The target is a DUF1330 domain-containing protein from Burkholderiales.

Target sequence: MTAYIVCLIDVTDPDGYSKYVELAGPAVQKNGGRFLARGSEVEALEGACRPGRVVIAAFDDMEAARRSYRSPEYQRARTYRIGAASFQAILVSGS

Starting nanobody, numbered sequentially along the chain: QVQLQESGGGLVQAGGSLRLSCAASGRSISTFVMGWFRQAPGKEREFVATVSSDGSSTVYADFVKGRFTLSRDNAKNMVYLQMNSLKPEDTAVYYCGAGVDGWPTTGVRSYDYWGQGTQVTVSS

In silico complex, binder last:
Amino acid sequence: MTAYIVCLIDVTDPDGYSKYVELAGPAVQKNGGRFLARGSEVEALEGACRPGRVVIAAFDDMEAARRSYRSPEYQRARTYRIGAASFQAILVSGS
Amino acid sequence: QVQLQESGGGLVQAGGSLRLSCAASGRSISTFVMGWFRQAPGKEREFVATVSSDGSSTVYADFVKGRFTLSRDNAKNMVYLQMNSLKPEDTAVYYCGAGVDGWPTTGVRSYDYWGQGTQVTVSS
Repeated sequence: MTAYIVCLIDVTDPDGYSKYVELAGPAVQKNGGRFLARGSEVEALEGACRPGRVVIAAFDDMEAARRSYRSPEYQRARTYRIGAASFQAILVSGS
Repeated sequence: QVQLQESGGGLVQAGGSLRLSCAASGRSISTFVMGWFRQAPGKEREFVATVSSDGSSTVYADFVKGRFTLSRDNAKNMVYLQMNSLKPEDTAVYYCGAGVDGWPTTGVRSYDYWGQGTQVTVSS
């Protein structure tokens, strides 16, 4: 079943975050990820969740998504966003 | 860190044309999405046009209606907005923005660096 990684992001240090983006995009795509949303128009409909940016990447299945997140390429990229953004990511199975 | 400086604004009569430039320094814009926004007095900064980091995708606000053309030259670290058929309603300060995500975006909050703006005034 198609799987999705959903990221809720607020950038606090654009210089550091830009290095993450430069490396993370290719890492996700190399591991079979397809970006469904990485545009910035975000509307909070209800609740306290109000991220500045939302990214949604699709994968063929849950295992592919886990492999992408755990990949050496992605984990290296991830180190550049530590301290540069508030970053929450969840993995969810689709139907 | 990237610094952005707009130029090319001025006073023009309705129906006229202006070419805005955005010079980037400090860092290459080749990985950044670049956009133009505008702000009239008492209003919020509104989206005008955006272009992906590799130049392959460009999005315009509906009010542009083919009058403006956005282009980028990554080798020169420059972004341009050609504005034709200008109307008094186009009077605003025009801002160049850079976003680290690299894909086209219409949201002000996704732009991480901004220039100081250039005034465009269109007289009737």

All structures and outcomes here are computed predictions, not experimental measurements.

## Positions 101 and 107

What happens when the binder's Asp101 goes to Tyr and Gly107 to Ser? Both lie in the CDR3 loop, and their contacts are unknown because the starting design cannot be placed reliably on the target.

This variant is predicted to impair binding. It cannot be placed either, so no contact explains the loss. The starting design remains the template, the best design so far, on which each variant is built and against which it is judged.

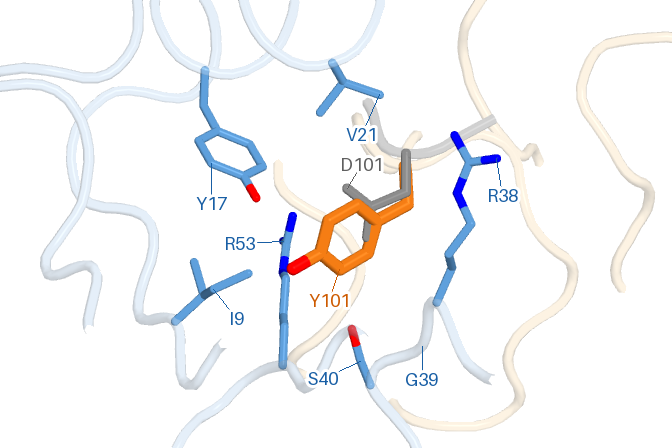
Asp101 to Tyr with target Tyr17, Val21, Arg38 and Arg53; in the close-ups, old side chains are gray, new ones orange and target residues blue. Throughout, dashed lines are the polar contacts of just the one model drawn; a bond that most other predictions lack is treated as absent in the text.

## Positions 101 and 103

How does the binder fare with Asp101 to Glu and Trp103 to Ala? Neither CDR3 residue has a known partner on the target.

The pair is predicted to be harmless but brings no gain, so the template stays. One edit lengthens an acid and the other removes a large ring, yet the binding position remains uncertain.

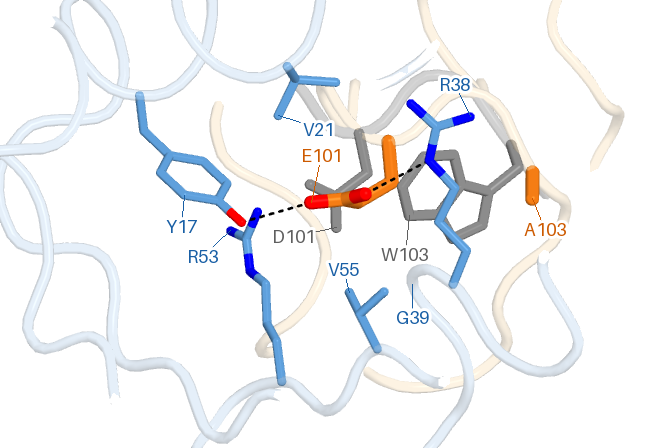
Asp101 to Glu and Trp103 to Ala, with target Val21, Arg38 and Arg53.

## Positions 27 and 109

What follows from Arg27 to Gln in the binder's CDR1 and Arg109 to Leu in CDR3? What these arginines touch in the template is unresolved.

Together the edits are predicted to be harmful, and both are dropped. Losing positive charge may matter, but with no dependable model of the complex this is a guess.

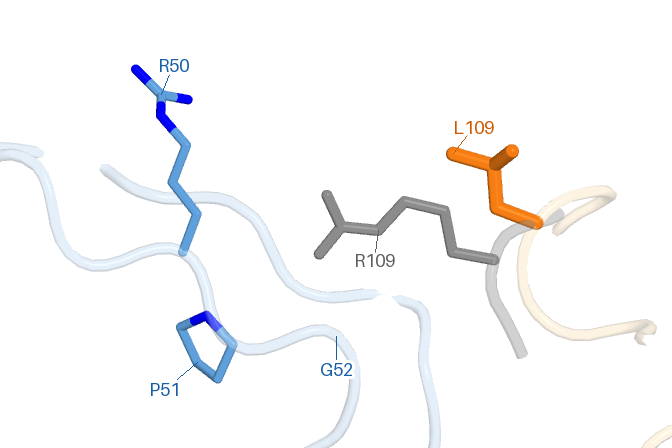
Arg109 to Leu, with target Arg50, Pro51 and Gly52.

## Position 103

What does Trp103 to His do on its own? The binder's tryptophan has no contacts that can be trusted.

The edit is predicted to be neutral and is not kept. A smaller, more polar ring leaves the nanobody's placement as unclear as before.

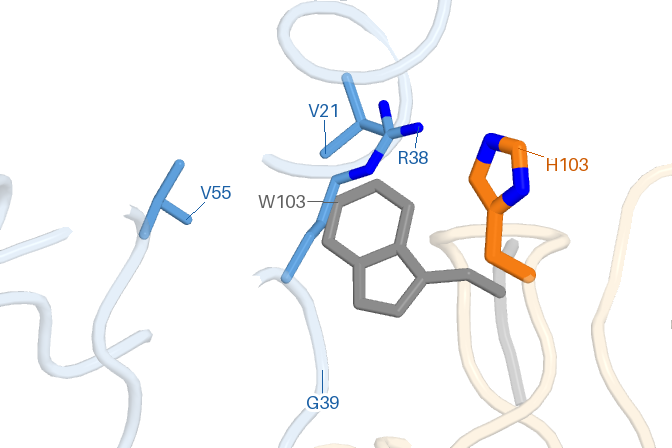
Trp103 to His, with target Val21, Arg38 and Gly39.

## Positions 101 and 110

What comes of Asp101 to His with Ser110 to Asn? Both are polar residues of the binder's CDR3 whose partners are undetermined.

The variant is predicted to be harmless, though no better, and the template is unchanged. It still has no settled position, so the tie says little about what either site prefers.

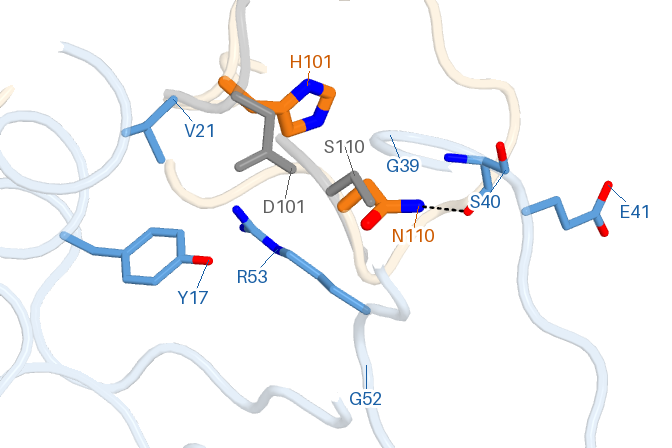
Asp101 to His and Ser110 to Asn, with target Gly39, Ser40, Glu41 and Arg53.

## Positions 100 and 113

How do Val100 to Met and Tyr113 to Asp affect the binder? They sit near opposite ends of CDR3, and no contacts can be assigned to either.

The combination is predicted to impair binding and is set aside. Trading an aromatic ring for an acid is the more drastic edit, but there is no credible interface to show which is responsible.

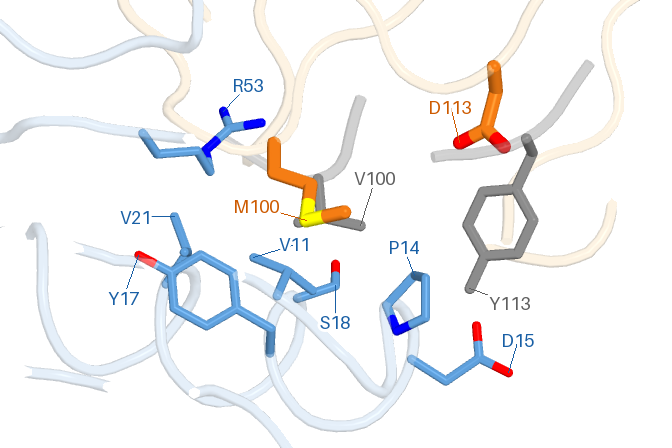
Val100 to Met and Tyr113 to Asp, with target Pro14, Asp15 and Ser18.

## Positions 28 and 103

What is the effect of Ser28 to Thr in CDR1 and Trp103 to Phe in CDR3? Neither binder residue has an established contact.

This pair is predicted to improve binding, and the variant becomes the template. The nanobody now takes a definite position, with Phe103 resting against the target's Arg38 and Thr28 making no lasting contact. A medium-sized nonpolar ring may suit that arginine's long side chain better than Trp, His or Ala, although Thr28 could contribute indirectly.

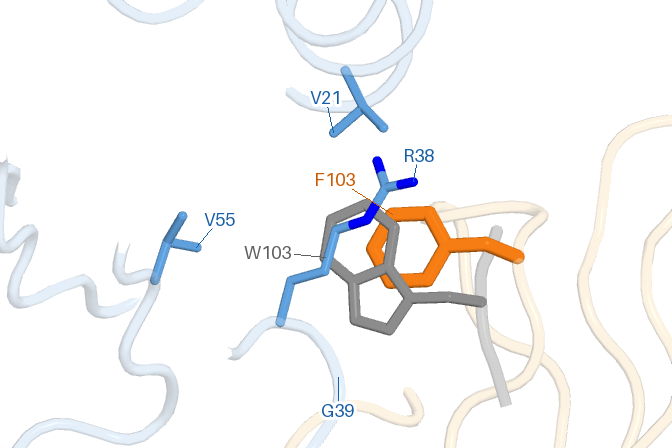
Trp103 to Phe, with target Val21, Arg38 and Gly39.

## Positions 27 and 112

What happens with Arg27 to Ser and Asp112 to Glu? The binder's Arg27 forms a salt bridge with target Asp15, while its Asp112 lies against target Pro14 and pairs with Arg53.

The edits are predicted to be harmful and are discarded. The binding position becomes uncertain again. Serine cannot form the salt bridge, and a longer acid may fit poorly beside Pro14, so either could be the cause.

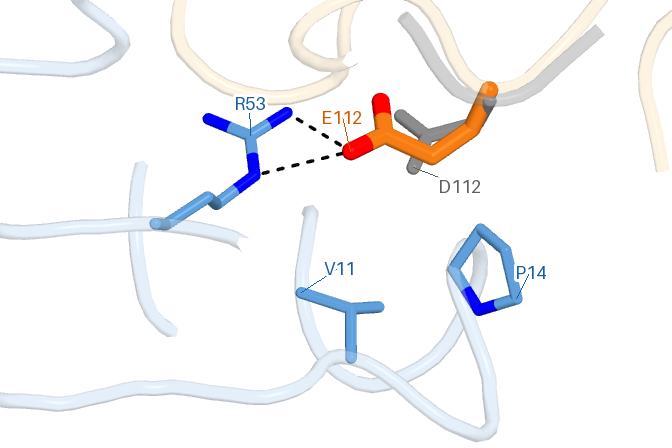
Asp112 to Glu, with target Val11, Pro14 and Arg53.

## Position 100

How does Val100 to Arg turn out? The binder's valine sits against Pro14 and Ser18 on a target helix.

It is predicted to impair binding severely, and the template keeps valine. The variant has no reliable placement. A long, charged side chain seems hard to accommodate with this template's CDR3, for reasons the contacts do not reveal.

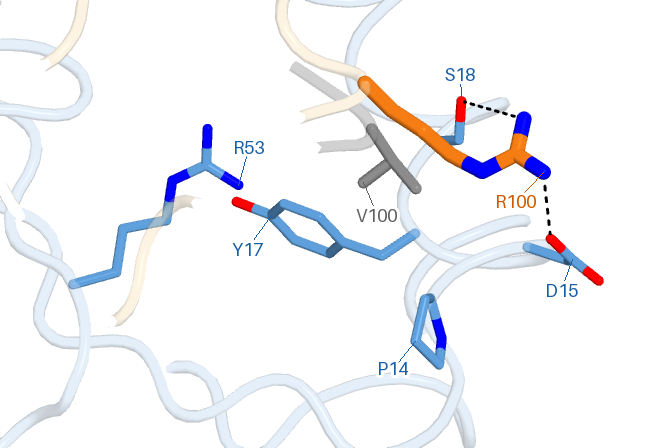
Val100 to Arg, with target Pro14, Asp15, Ser18 and Arg53.

## Position 102

What does Gly102 to Tyr do to the binder? This CDR3 glycine has no consistent contact with the target.

The edit is predicted to be very harmful and is not adopted. No trustworthy interface remains to inspect. Replacing a flexible glycine with a bulky ring may demand a loop shape that the rest of this template does not support.

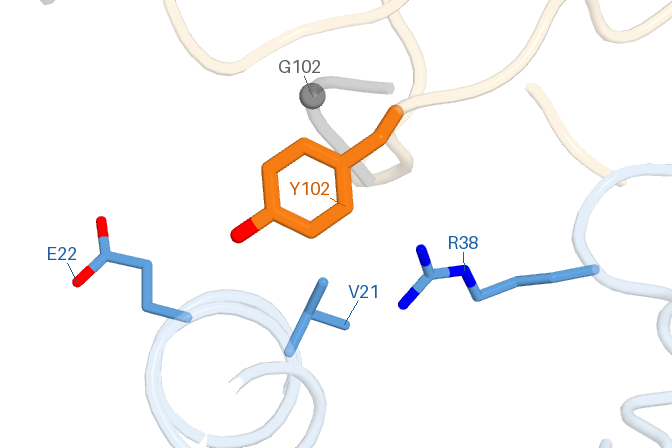
Gly102 to Tyr, with target Val21, Glu22 and Arg38.

## Positions 103 and 107

What results from Phe103 to Glu and Gly107 to Asn? The binder's Phe103 leans on target Arg38, and its Gly107 makes a backbone-to-backbone hydrogen bond with target Gly39.

Binding is predicted to be impaired, so the template stands. The variant loses its defined position. Although glutamate could in principle pair with arginine, it gives up the ring's flat surface, and asparagine may disturb the close backbone approach. The two effects cannot be separated.

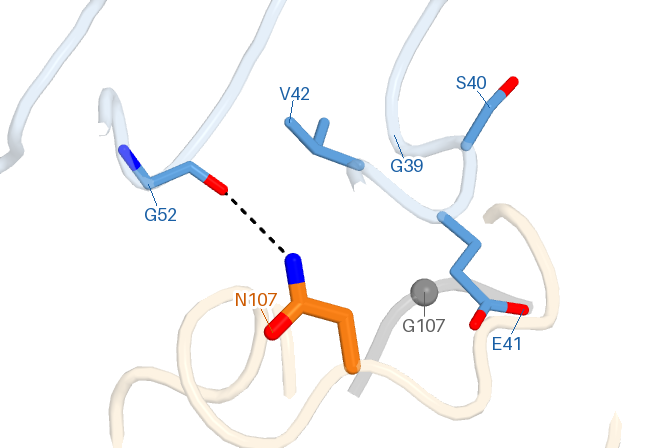
Gly107 to Asn, with target Gly39, Ser40, Glu41 and Val42.

## Positions 102 and 112

How does Gly102 to Tyr behave alongside Asp112 to Tyr? The binder's glycine holds no regular contact, while its aspartate touches target Pro14 and forms a salt bridge with Arg53.

The pair is predicted to be helpful, and this variant is the new template. Tyr102 lies along the target's Val21, Glu22 and Pro26 and hydrogen-bonds to Arg38. Tyr112 gives up the salt bridge and covers target Val11 and Pro14. The binder's Val100 also reaches target Tyr17, and its Ser110 trades a backbone hydrogen bond to Arg53 for another hydrogen bond to that residue.

Since Tyr102 alone was predicted to be very harmful, its value depends on the edit at 112. Perhaps a ring on that nonpolar patch seats the loop so that both tyrosines fit. Tyr112 was not tried alone.

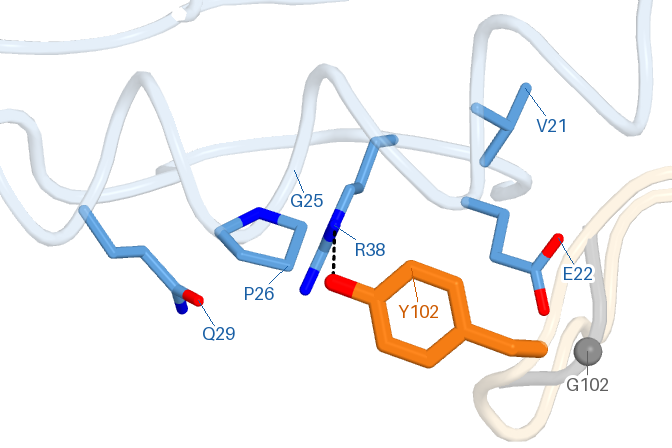
Gly102 to Tyr, with target Val21, Glu22, Pro26 and Arg38.

## Positions 105 and 108

What about Thr105 to Ile with Val108 to Glu? In the binder's CDR3, Thr105 rests on target Gly39, and Val108 has no persistent partner.

This variant is predicted to impair binding and is left behind. Ile105 still meets Gly39, Glu108 finds no partner, and the binder's Ser110 even gains a hydrogen bond to the Gly39 backbone. These contacts do not explain the decline.

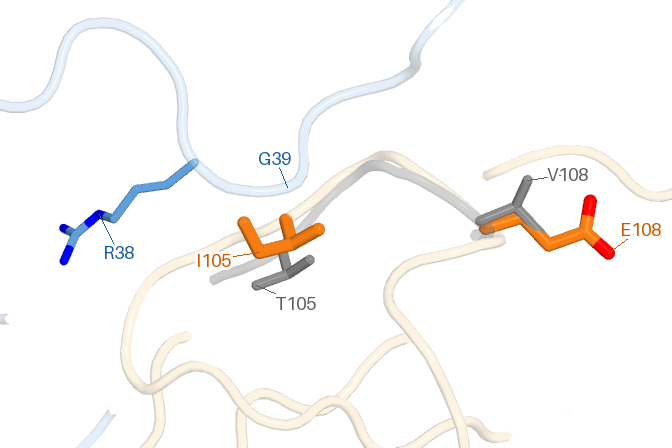
Thr105 to Ile and Val108 to Glu, with target Arg38 and Gly39.

## Positions 102 and 103

What follows from Tyr102 to Val and Phe103 to His? The binder's Tyr102 touches target Val21, Glu22 and Pro26 and hydrogen-bonds to Arg38, which Phe103 also contacts.

The edits are predicted to be very harmful, and neither is kept. The nanobody can no longer be placed with confidence. Valine lacks tyrosine's reach and hydroxyl, and histidine is more polar than phenylalanine, so together they probably weaken the fit around Arg38.

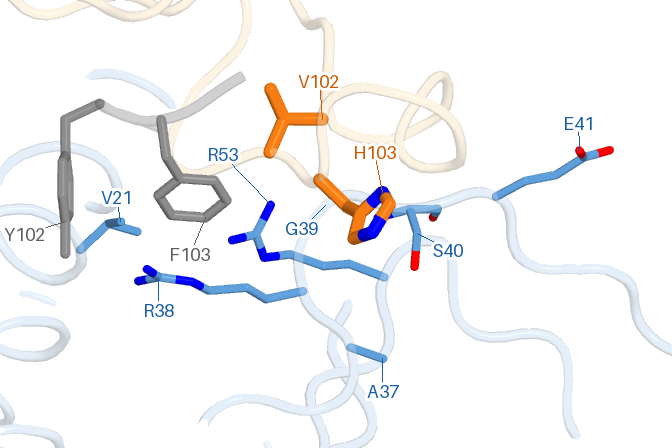
Tyr102 to Val and Phe103 to His, laid onto the earlier design's pose, with target Val21, Arg38 and Gly39.

## Position 100

What does Val100 to Arg do in a template carrying Tyr102 and Tyr112? The binder's valine now touches target Pro14, Tyr17 and Ser18.

Here the edit is predicted to improve binding greatly, and the variant becomes the template. Arg100 keeps contact with Pro14 and Ser18, though not Tyr17, and adds a salt bridge to target Asp15 and a hydrogen bond to Ser18. The binder's Phe103 gains target Val21, while Tyr102 leaves Pro26 and Tyr113 loses its contacts with Pro14 and Asp15.

The same edit was predicted to be severely harmful before the tyrosines arrived. They may hold the loop where arginine's charged tip can reach Asp15 while its stem lies along the helix.

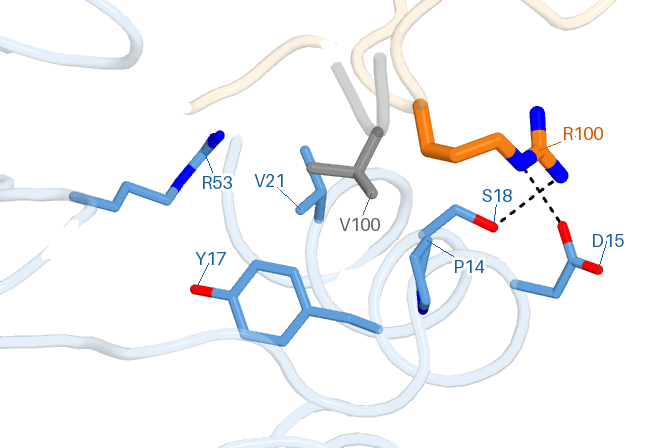
Val100 to Arg, with target Pro14, Asp15, Ser18 and Arg53.

## Positions 105 and 112

How do Thr105 to Ile and Tyr112 to Phe work together? The binder's Thr105 meets target Gly39, and its Tyr112 covers target Val11 and Pro14.

They are predicted to be harmful, so the template is retained. Both new residues keep those contacts, but the binder's Tyr102 loses its hydrogen bond to target Arg38, which may account for some of the cost. Ile105 appears in two unfavorable variants, making it a suspect, though it was never tried alone.

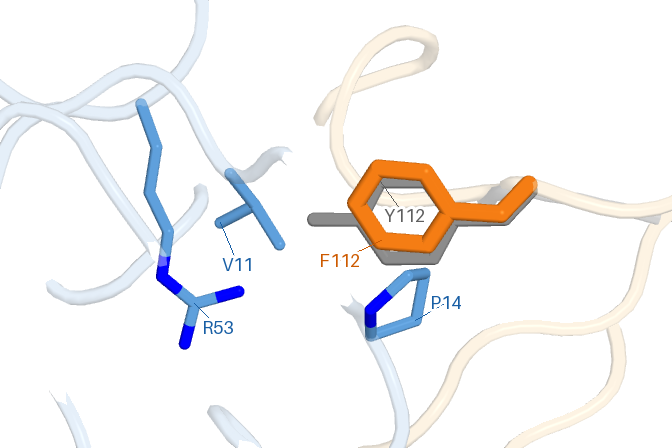
Tyr112 to Phe, with target Val11, Pro14 and Arg53.

## Positions 100 and 101

What happens with Arg100 to Ile and Asp101 to Tyr? The binder's Arg100 touches target Pro14, hydrogen-bonds to Ser18 and pairs with Asp15, while its Asp101 forms a salt bridge with target Arg53.

The variant is predicted to impair binding sharply and is rejected. Its position on the target is no longer clear. Neither new side chain can form a salt bridge, and losing both charge pairs at once is a likely reason.

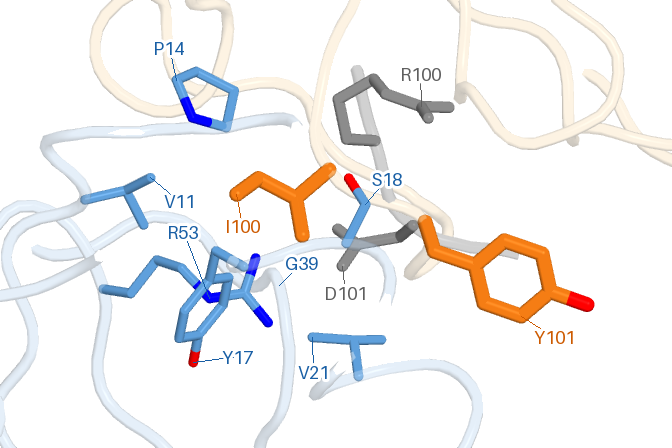
Arg100 to Ile and Asp101 to Tyr, with target Pro14, Ser18 and Arg53.

## What the predictions favor

The best design carries Ser28 to Thr, Val100 to Arg, Gly102 to Tyr, Trp103 to Phe and Asp112 to Tyr. It has a confidently modelled interface and is predicted to bind far better than the starting design.

Final sequence: QVQLQESGGGLVQAGGSLRLSCAASGRTISTFVMGWFRQAPGKEREFVATVSSDGSSTVYADFVKGRFTLSRDNAKNMVYLQMNSLKPEDTAVYYCGAGRDYFPTTGVRSYYYWGQGTQVTVSS

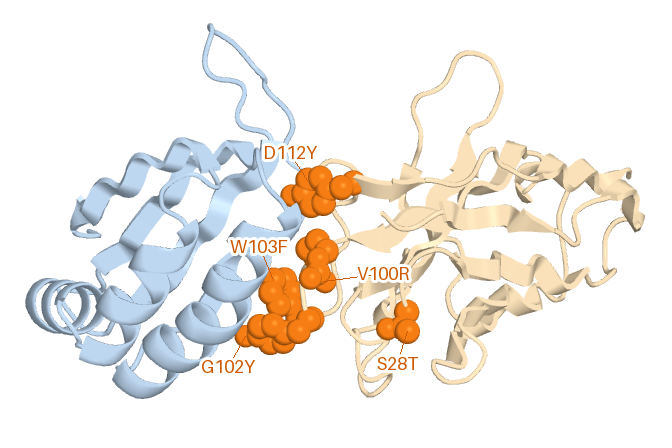
The whole final complex, with the target pale blue, the binder pale orange and the side chains that differ from the start as orange spheres.

The predictions favor a binder that works mainly through CDR3 and matches the target's charges: arginines at 27 and 100 for target Asp15, and aspartate at 101 for target Arg53. Aromatic rings supply much of the close contact, with the binder's Tyr102 and Phe103 around target Val21 and Arg38, and its Tyr112 over target Val11 and Pro14.

Along the target's loop, the model has small binder residues, Thr105, Thr106 and Gly107, meeting Gly39, the latter two through backbone hydrogen bonds. The binder's Arg109 hydrogen-bonds to the backbone of target Val42 and Pro51, and its Ser110 to Arg53.

The predictions argue against removing the binder's charge pairs, shrinking the rings at 102 and 103 or making them more polar, and adding bulk at 105 or 107, though all of this rests on paired edits. They also caution against using Tyr102 or Arg100 in isolation: Tyr102 is favored only alongside Tyr112, and Arg100 only with both tyrosines in place.